Side-chain replacements in a minibinder against Wag31

The target is the cell wall synthesis protein Wag31, from Actinomycetes.

Target sequence: MRIGIFPGMIEGMTPSEIHYIAFRKPPLGKRGYDEDDVDDLLERLERFFRDPAGASMTADDVRKAQFRKPPIGKRGYDTGDVDDFLDQVVNEWPQVKTDQSFPGSHRSAS

Starting binder sequence: EEEIVKIMRKMLKYMKSPSQKEAIKALIEEIERLERSGEHSQQTRNLIQIAARIAIILMKRALRKQRQQ

In silico complex, binder last:
Amino acid sequence: MRIGIFPGMIEGMTPSEIHYIAFRKPPLGKRGYDEDDVDDLLERLERFFRDPAGASMTADDVRKAQFRKPPIGKRGYDTGDVDDFLDQVVNEWPQVKTDQSFPGSHRSAS
Amino acid sequence: EEEIVKIMRKMLKYMKSPSQKEAIKALIEEIERLERSGEHSQQTRNLIQIAARIAIILMKRALRKQRQQ
Repeated sequence: MRIGIFPGMIEGMTPSEIHYIAFRKPPLGKRGYDEDDVDDLLERLERFFRDPAGASMTADDVRKAQFRKPPIGKRGYDTGDVDDFLDQVVNEWPQVKTDQSFPGSHRSAS
Repeated sequence: EEEIVKIMRKMLKYMKSPSQKEAIKALIEEIERLERSGEHSQQTRNLIQIAARIAIILMKRALRKQRQQ
């Protein structure tokens, strides 16, 4: 199964379609995950994929990640989009998975 | 895919932060190396797709912040 792209958007993507794979804002009236907290985890993931032997990161670190709600006046990233992506990261982790977590786990720190 | 890497390299040209550019460039180069290695397992291809998405999200954030300055 392909990961990192929305289901059904994998083949033949244009530059404008690539814009679509960013995390969306949450639905109207909802607060998502804090953008800085999510981006910090993505930066850790970037370092891991760049140099897996040198990184001290495991699938469990991703599975247990929690994110604050965004500051007042900010909506953050859609929780469903973030959760779905991180679940796929855990599912495709390069090492043998040690355990399974619930798909779609809620990662809000509240 | 090769098309996604071209898009990533185009985005990289617009980034101003040298440290961010080098981090993303290294990730793109690792993706390209994996694609050329001949190891075409499904897991390797899935990891490449994950890494590409991470790179694009981080670059879009960086470019957005640059425009707000």

All structures and binding outcomes described here are computer predictions, not measurements.

The first design makes the replacement R53->K, and is predicted to bind comparably to the baseline, which is the starting binder. In the binder's third helix, R53 hydrogen bonds to the backbone of target I21 and lies against I21 and F85. Lysine keeps only the F85 contact, and the binder shifts, so the hydrogen bond appears dispensable here. R53 stays.

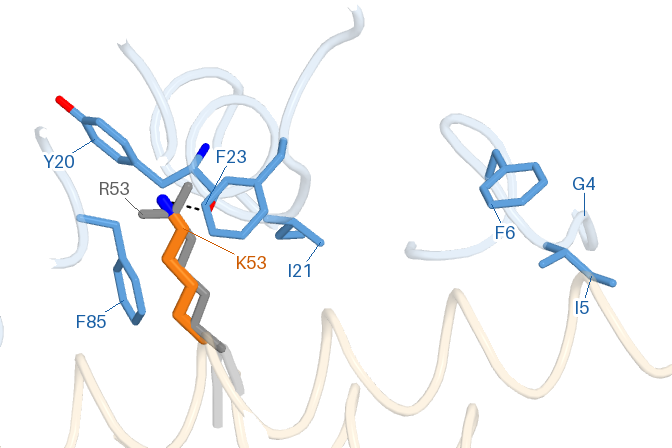
R53->K near target I21 and F85, with the old side chain in gray, the new one in orange and target residues in blue. In every panel, a dashed line is a polar contact in that particular model; a bond that most other predictions lack is treated as absent in the text.

With L27->P, engagement with the target likely remains steady. L27, in the second helix, rests against target E46 and F49, whereas proline makes no lasting contact. The binder repositions, bringing its I4 against target Y20 and its I7 against target E17, which may offset the loss. The baseline is unchanged.

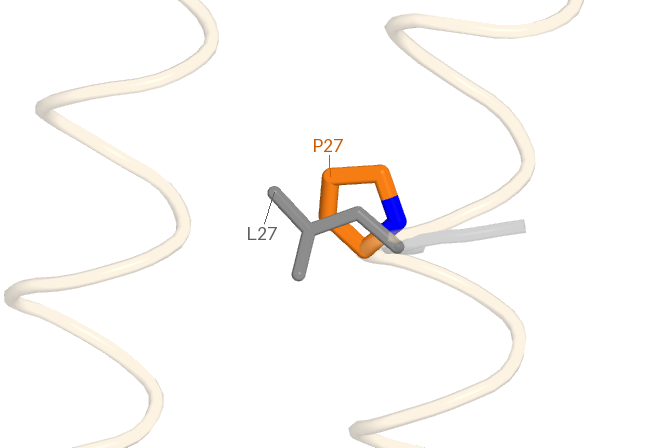
L27->P, with the old binder laid onto the new pose and no target residue close enough to draw.

R61->L is expected to weaken the complex. Binder R61, in the third helix, forms a salt bridge with target D39. With leucine the binder cannot be placed reliably, plausibly because a hydrocarbon side chain offers nothing to this acidic patch. R61 stays.

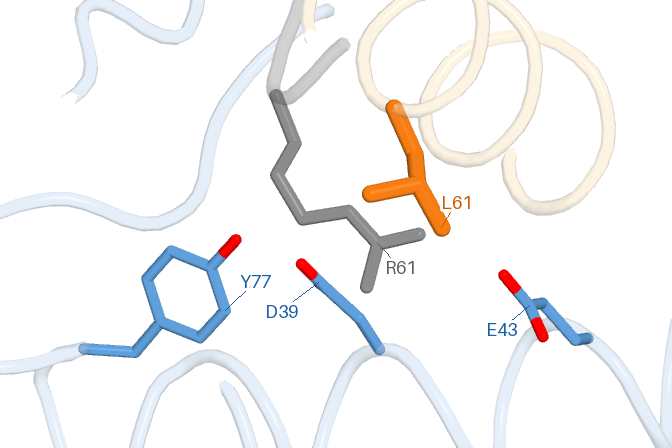
R61->L with target D39, E43 and Y77.

The binder with E30->M is a stronger predicted hit than the baseline. E30, in the second helix, only grazes target F49 and R50, while methionine settles against F49. A flexible nonpolar chain probably suits that aromatic ring better than a carboxylate does. The binder also shifts, bringing its I4 to target Y20 and its E3 near target E17. This design becomes the baseline.

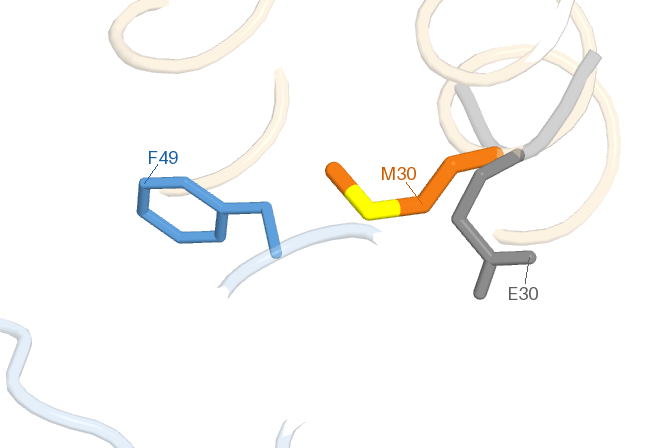
E30->M with target F49, the old binder laid onto the new pose.

The A23->I variant's engagement likely fades sharply. Both side chains touch target E46 from the second helix, but with isoleucine the binder moves, and its I4 and I7 lose target Y20 and E17. The branched side chain may be too bulky for a spot that alanine fits. A23 stays.

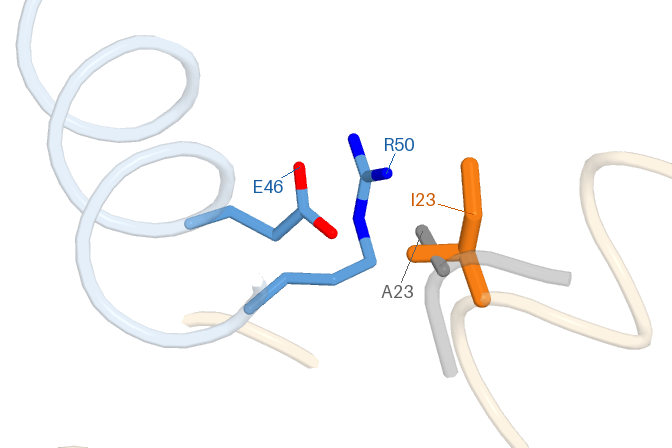
A23->I with target E46 and R50.

E3->K is expected to leave the complex about as strong as before. E3, in the first helix, sits near the like charge of target E17. Lysine removes that pairing but finds no stable partner, suggesting that the repulsion costs little at this exposed end of the binder. The replacement is not kept.

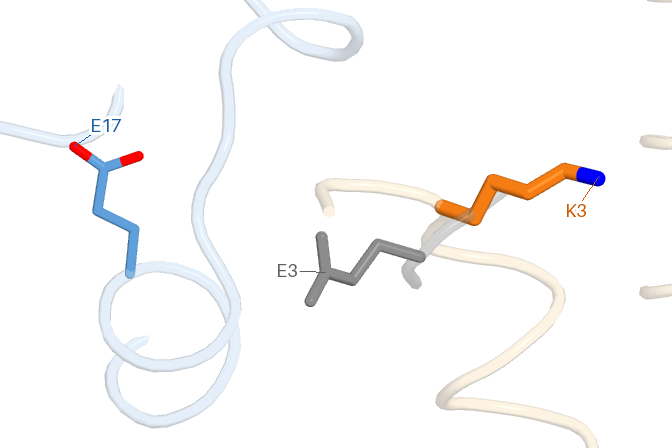
E3->K with target E17.

The binder with Q43->M + L58->N + K60->N is a weaker predicted hit. All three lie in the third helix. M43 loses glutamine's marginal contact with target E92 and V96. N58 trades leucine's packing against target L42 and E43 for a hydrogen bond to E46, and N60 bonds to the backbone of target G4 and F6. The binder shifts, and its A23, A26 and L27 lose their contacts with target E46 and R50. New hydrogen bonds apparently do not repay the lost packing, though no single replacement can be blamed. The baseline stands.

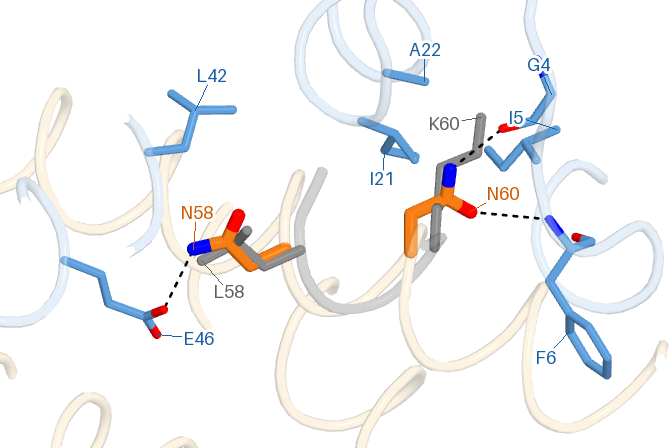
K60->N and L58->N with target G4, F6, L42 and E46.

With I4->T + L47->E + L58->I, engagement likely falls steeply. In the baseline, binder I4 touches target Y20, L47 brushes target F49 and E92, and L58 meets target L42 and E43. The variant has no dependable placement. A glutamate near target E92 could be repelled, but the other replacements may contribute too. None is kept.

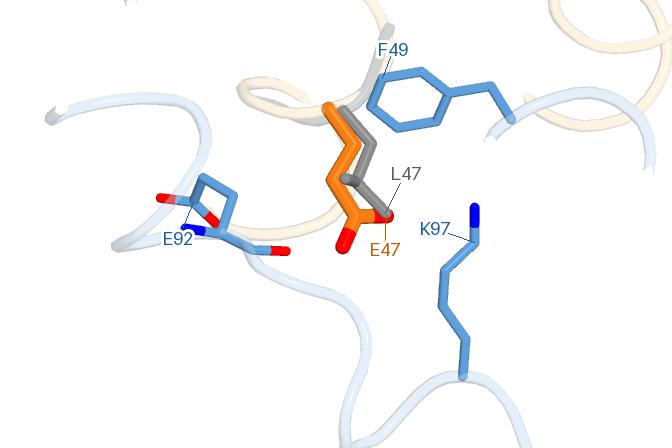
L47->E with target F49, E92 and K97, the variant laid onto the earlier design's pose.

R53->E + I56->M + R67->E is expected to weaken the complex greatly. Binder R53 lies against target F85, I56 against target Y20, and R67 scarcely reaches target I3. The variant's position on the target is uncertain. Two charge reversals may be unwelcome beside so acidic a surface, although their effects cannot be separated from that of M56. The baseline stands.

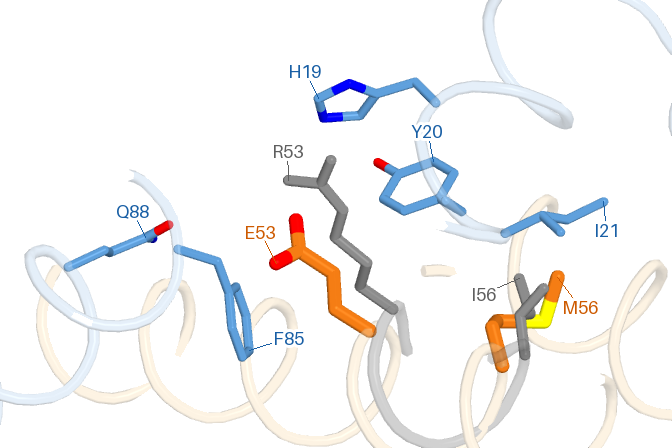
R53->E and I56->M with target Y20, I21, F85 and Q88.

The binder with N46->H + I54->K + L58->W is a far weaker predicted hit. Binder N46 hydrogen bonds to target E92, I54 nestles among target L45, F49 and F85, and L58 covers target L42 and E43. No trustworthy arrangement emerges for the variant. Burying a lysine in a hydrophobic patch and crowding in a tryptophan are both plausible causes. All three are dropped.

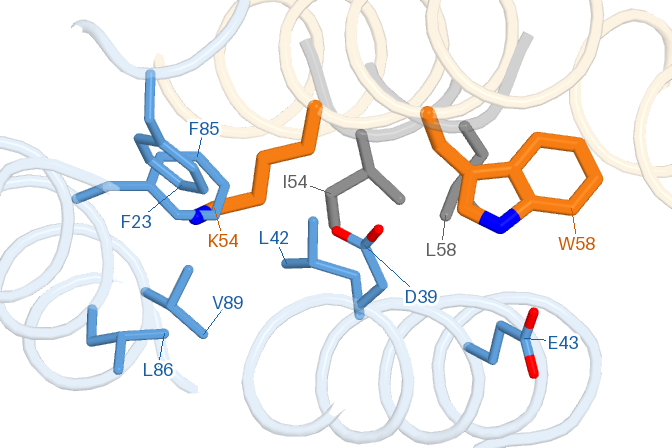
I54->K and L58->W with target L42, E43 and F85, the variant laid onto the earlier design's pose.

The L58->Y variant's engagement likely drops heavily. Leucine fits against target L42 and E43, and tyrosine alone is enough to leave the binder without a well-defined placement. Together with the earlier asparagine, isoleucine and tryptophan variants, this suggests that the site prefers leucine's particular shape and nonpolar surface. L58 stays.

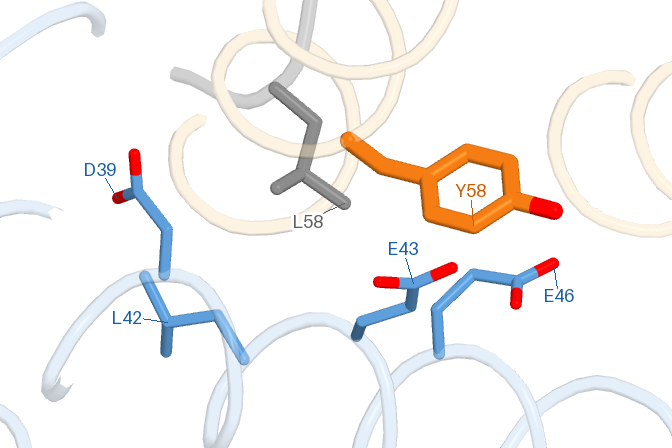
L58->Y with target D39, L42, E43 and E46.

I57->T is expected to strengthen the complex greatly. I57, in the third helix, contacts target A22, F23 and L42. Threonine keeps F23 and L42 and exchanges A22 for Y77. Elsewhere, binder I4 and I7 move onto target I21 and I18, while M30 leaves target F49. The smaller, partly polar side chain may let the helix seat more comfortably, though the contacts do not fully explain so large a gain. This design becomes the baseline.

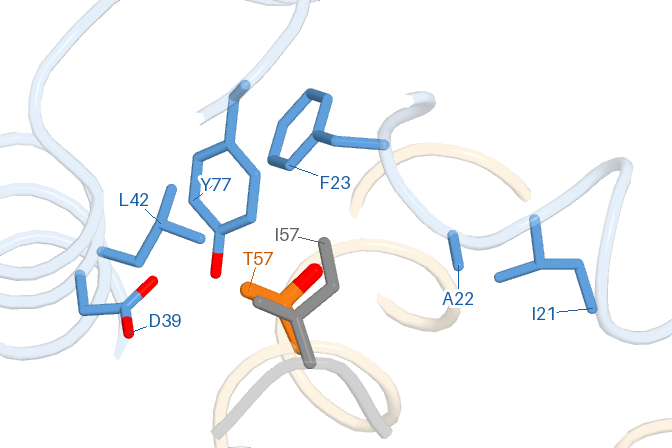
I57->T with target A22, F23, L42 and Y77.

The binder with I56->T is a weaker predicted hit. Like the isoleucine, threonine touches target I21, and it adds a hydrogen bond to that residue's backbone. However, binder R61 loses its salt bridges to target D40 and E43, which may outweigh the new bond. The same replacement can thus have opposite effects at neighboring positions. I56 stays.

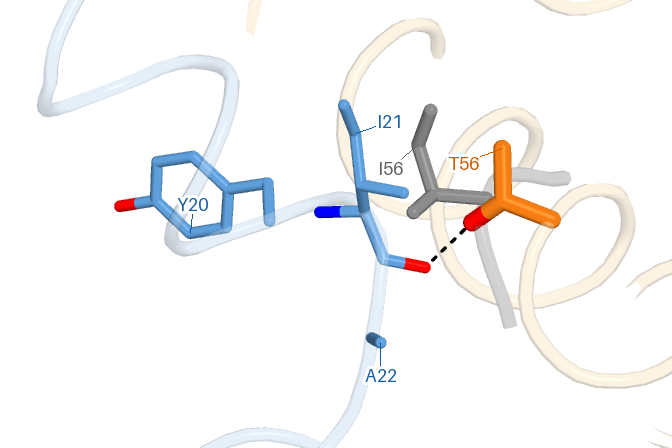
I56->T with target Y20, I21 and A22.

With K60->L, engagement likely holds level. Binder K60 rests against target A22, whereas leucine reaches target I5 and I18, and binder M30 returns to target F49. These nonpolar contacts bring no clear benefit, suggesting that position 60 has some latitude. The baseline keeps its lysine.

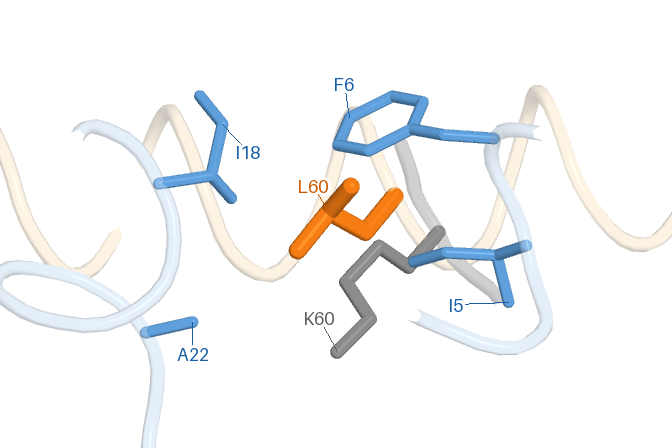
K60->L with target I5, I18 and A22.

K25->L + A26->S + Q43->R is expected to strengthen the complex. Binder position 25 has no lasting target contact with either side chain. S26 exchanges alanine's contact with target R50 for a hydrogen bond to target E46. R43, early in the third helix, replaces glutamine's contact with target Q95 with a salt bridge to target D99. As the binder shifts, its M30 regains target F49 and its N46 bonds to target Q88. A hydroxyl and a positive charge both suit acidic partners, but the credit cannot be assigned to any one replacement. All three enter the baseline.

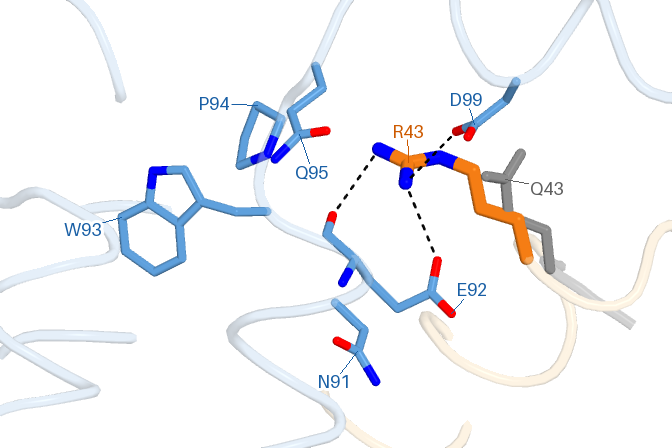
Q43->R with target E92, Q95 and D99.

The binder with L27->I is a weaker predicted hit. Isoleucine still touches target E46, but binder S26 loses its hydrogen bond to that residue and M30 loses target F49. Since proline was tolerated in an earlier baseline, leucine itself may not be essential, and the cost more likely comes from disturbing these neighbors. L27 stays.

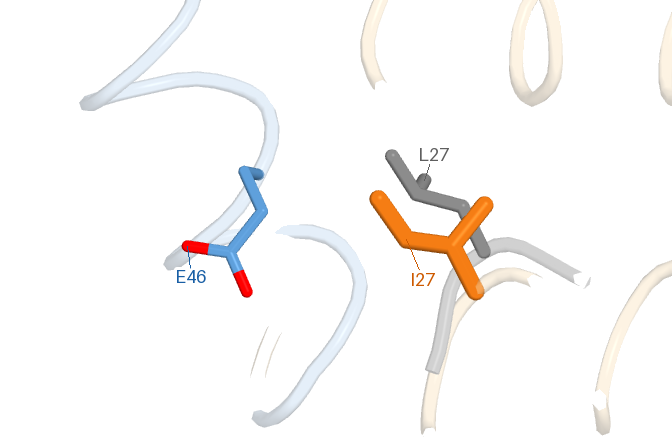
L27->I with target E46.

The I50->Q variant's engagement likely fades markedly. Binder I50 sits in the third helix among target F49, F85, Q88, V89 and E92. Glutamine bonds to the backbone of Q88 but gives up F49 and E92, and binder R53 loses its backbone hydrogen bonds to target Y20 and I21. A polar amide seems a poor occupant of this largely hydrophobic pocket. I50 stays.

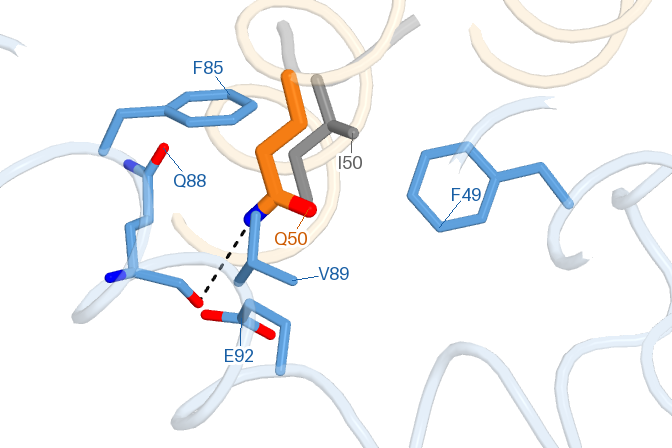
I50->Q with target F49, F85, Q88, V89 and E92.

The best design overall carries K25->L + A26->S + E30->M + Q43->R + I57->T. It is predicted to bind far better than the starting binder, and its interface is modelled with confidence.

Final binder sequence: EEEIVKIMRKMLKYMKSPSQKEAILSLIEMIERLERSGEHSQRTRNLIQIAARIAITLMKRALRKQRQQ

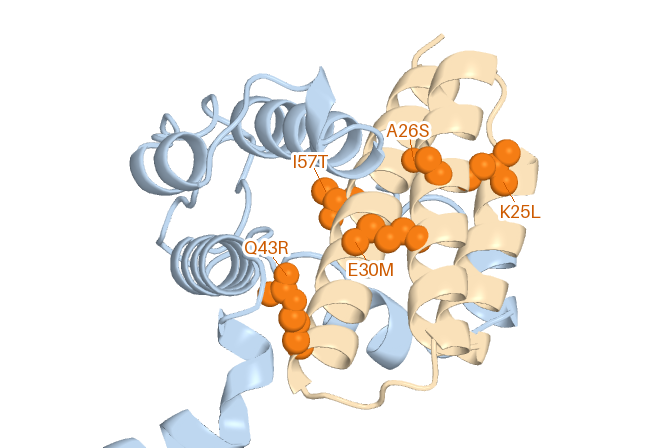
The final complex, with the target in pale blue, the binder in pale orange and side chains that differ from the start as orange spheres.

Against Wag31, the predictions favor a hydrophobic core carried by the binder's third helix. I50 and I54 cover the patch around target F49 and F85, L58 fits against target L42 and E43, and I56 rests on target I21. Position 57 does better with a small threonine beside target F23, L42 and Y77 than with isoleucine. From the second helix, a nonpolar side chain at position 30 reaches target F49, while a small A23 and L27 lie against target E46.

Around this core, the predictions favor positive charges and hydrogen bond donors. Binder R61 meets target D36, D39, D40 and E43, and R53 bonds to the backbone of target Y20 and I21, although lysine served comparably in the starting binder. Binder N46 bonds to target Q88 and E92. R43 facing target D99 and S26 facing target E46 are supported only as part of a group with L25. Binder positions 3 and 60 appear more forgiving.

The changes the predictions disfavor are added bulk at binder position 23, an aromatic ring at 58, polar side chains at 50 and 56, isoleucine at 27 and loss of the charge at 61. A lysine at 54 and added glutamates along the third helix are also suspect, though seen only in combinations. A new hydrogen bond is not expected to help if it costs the packing or salt bridges around it.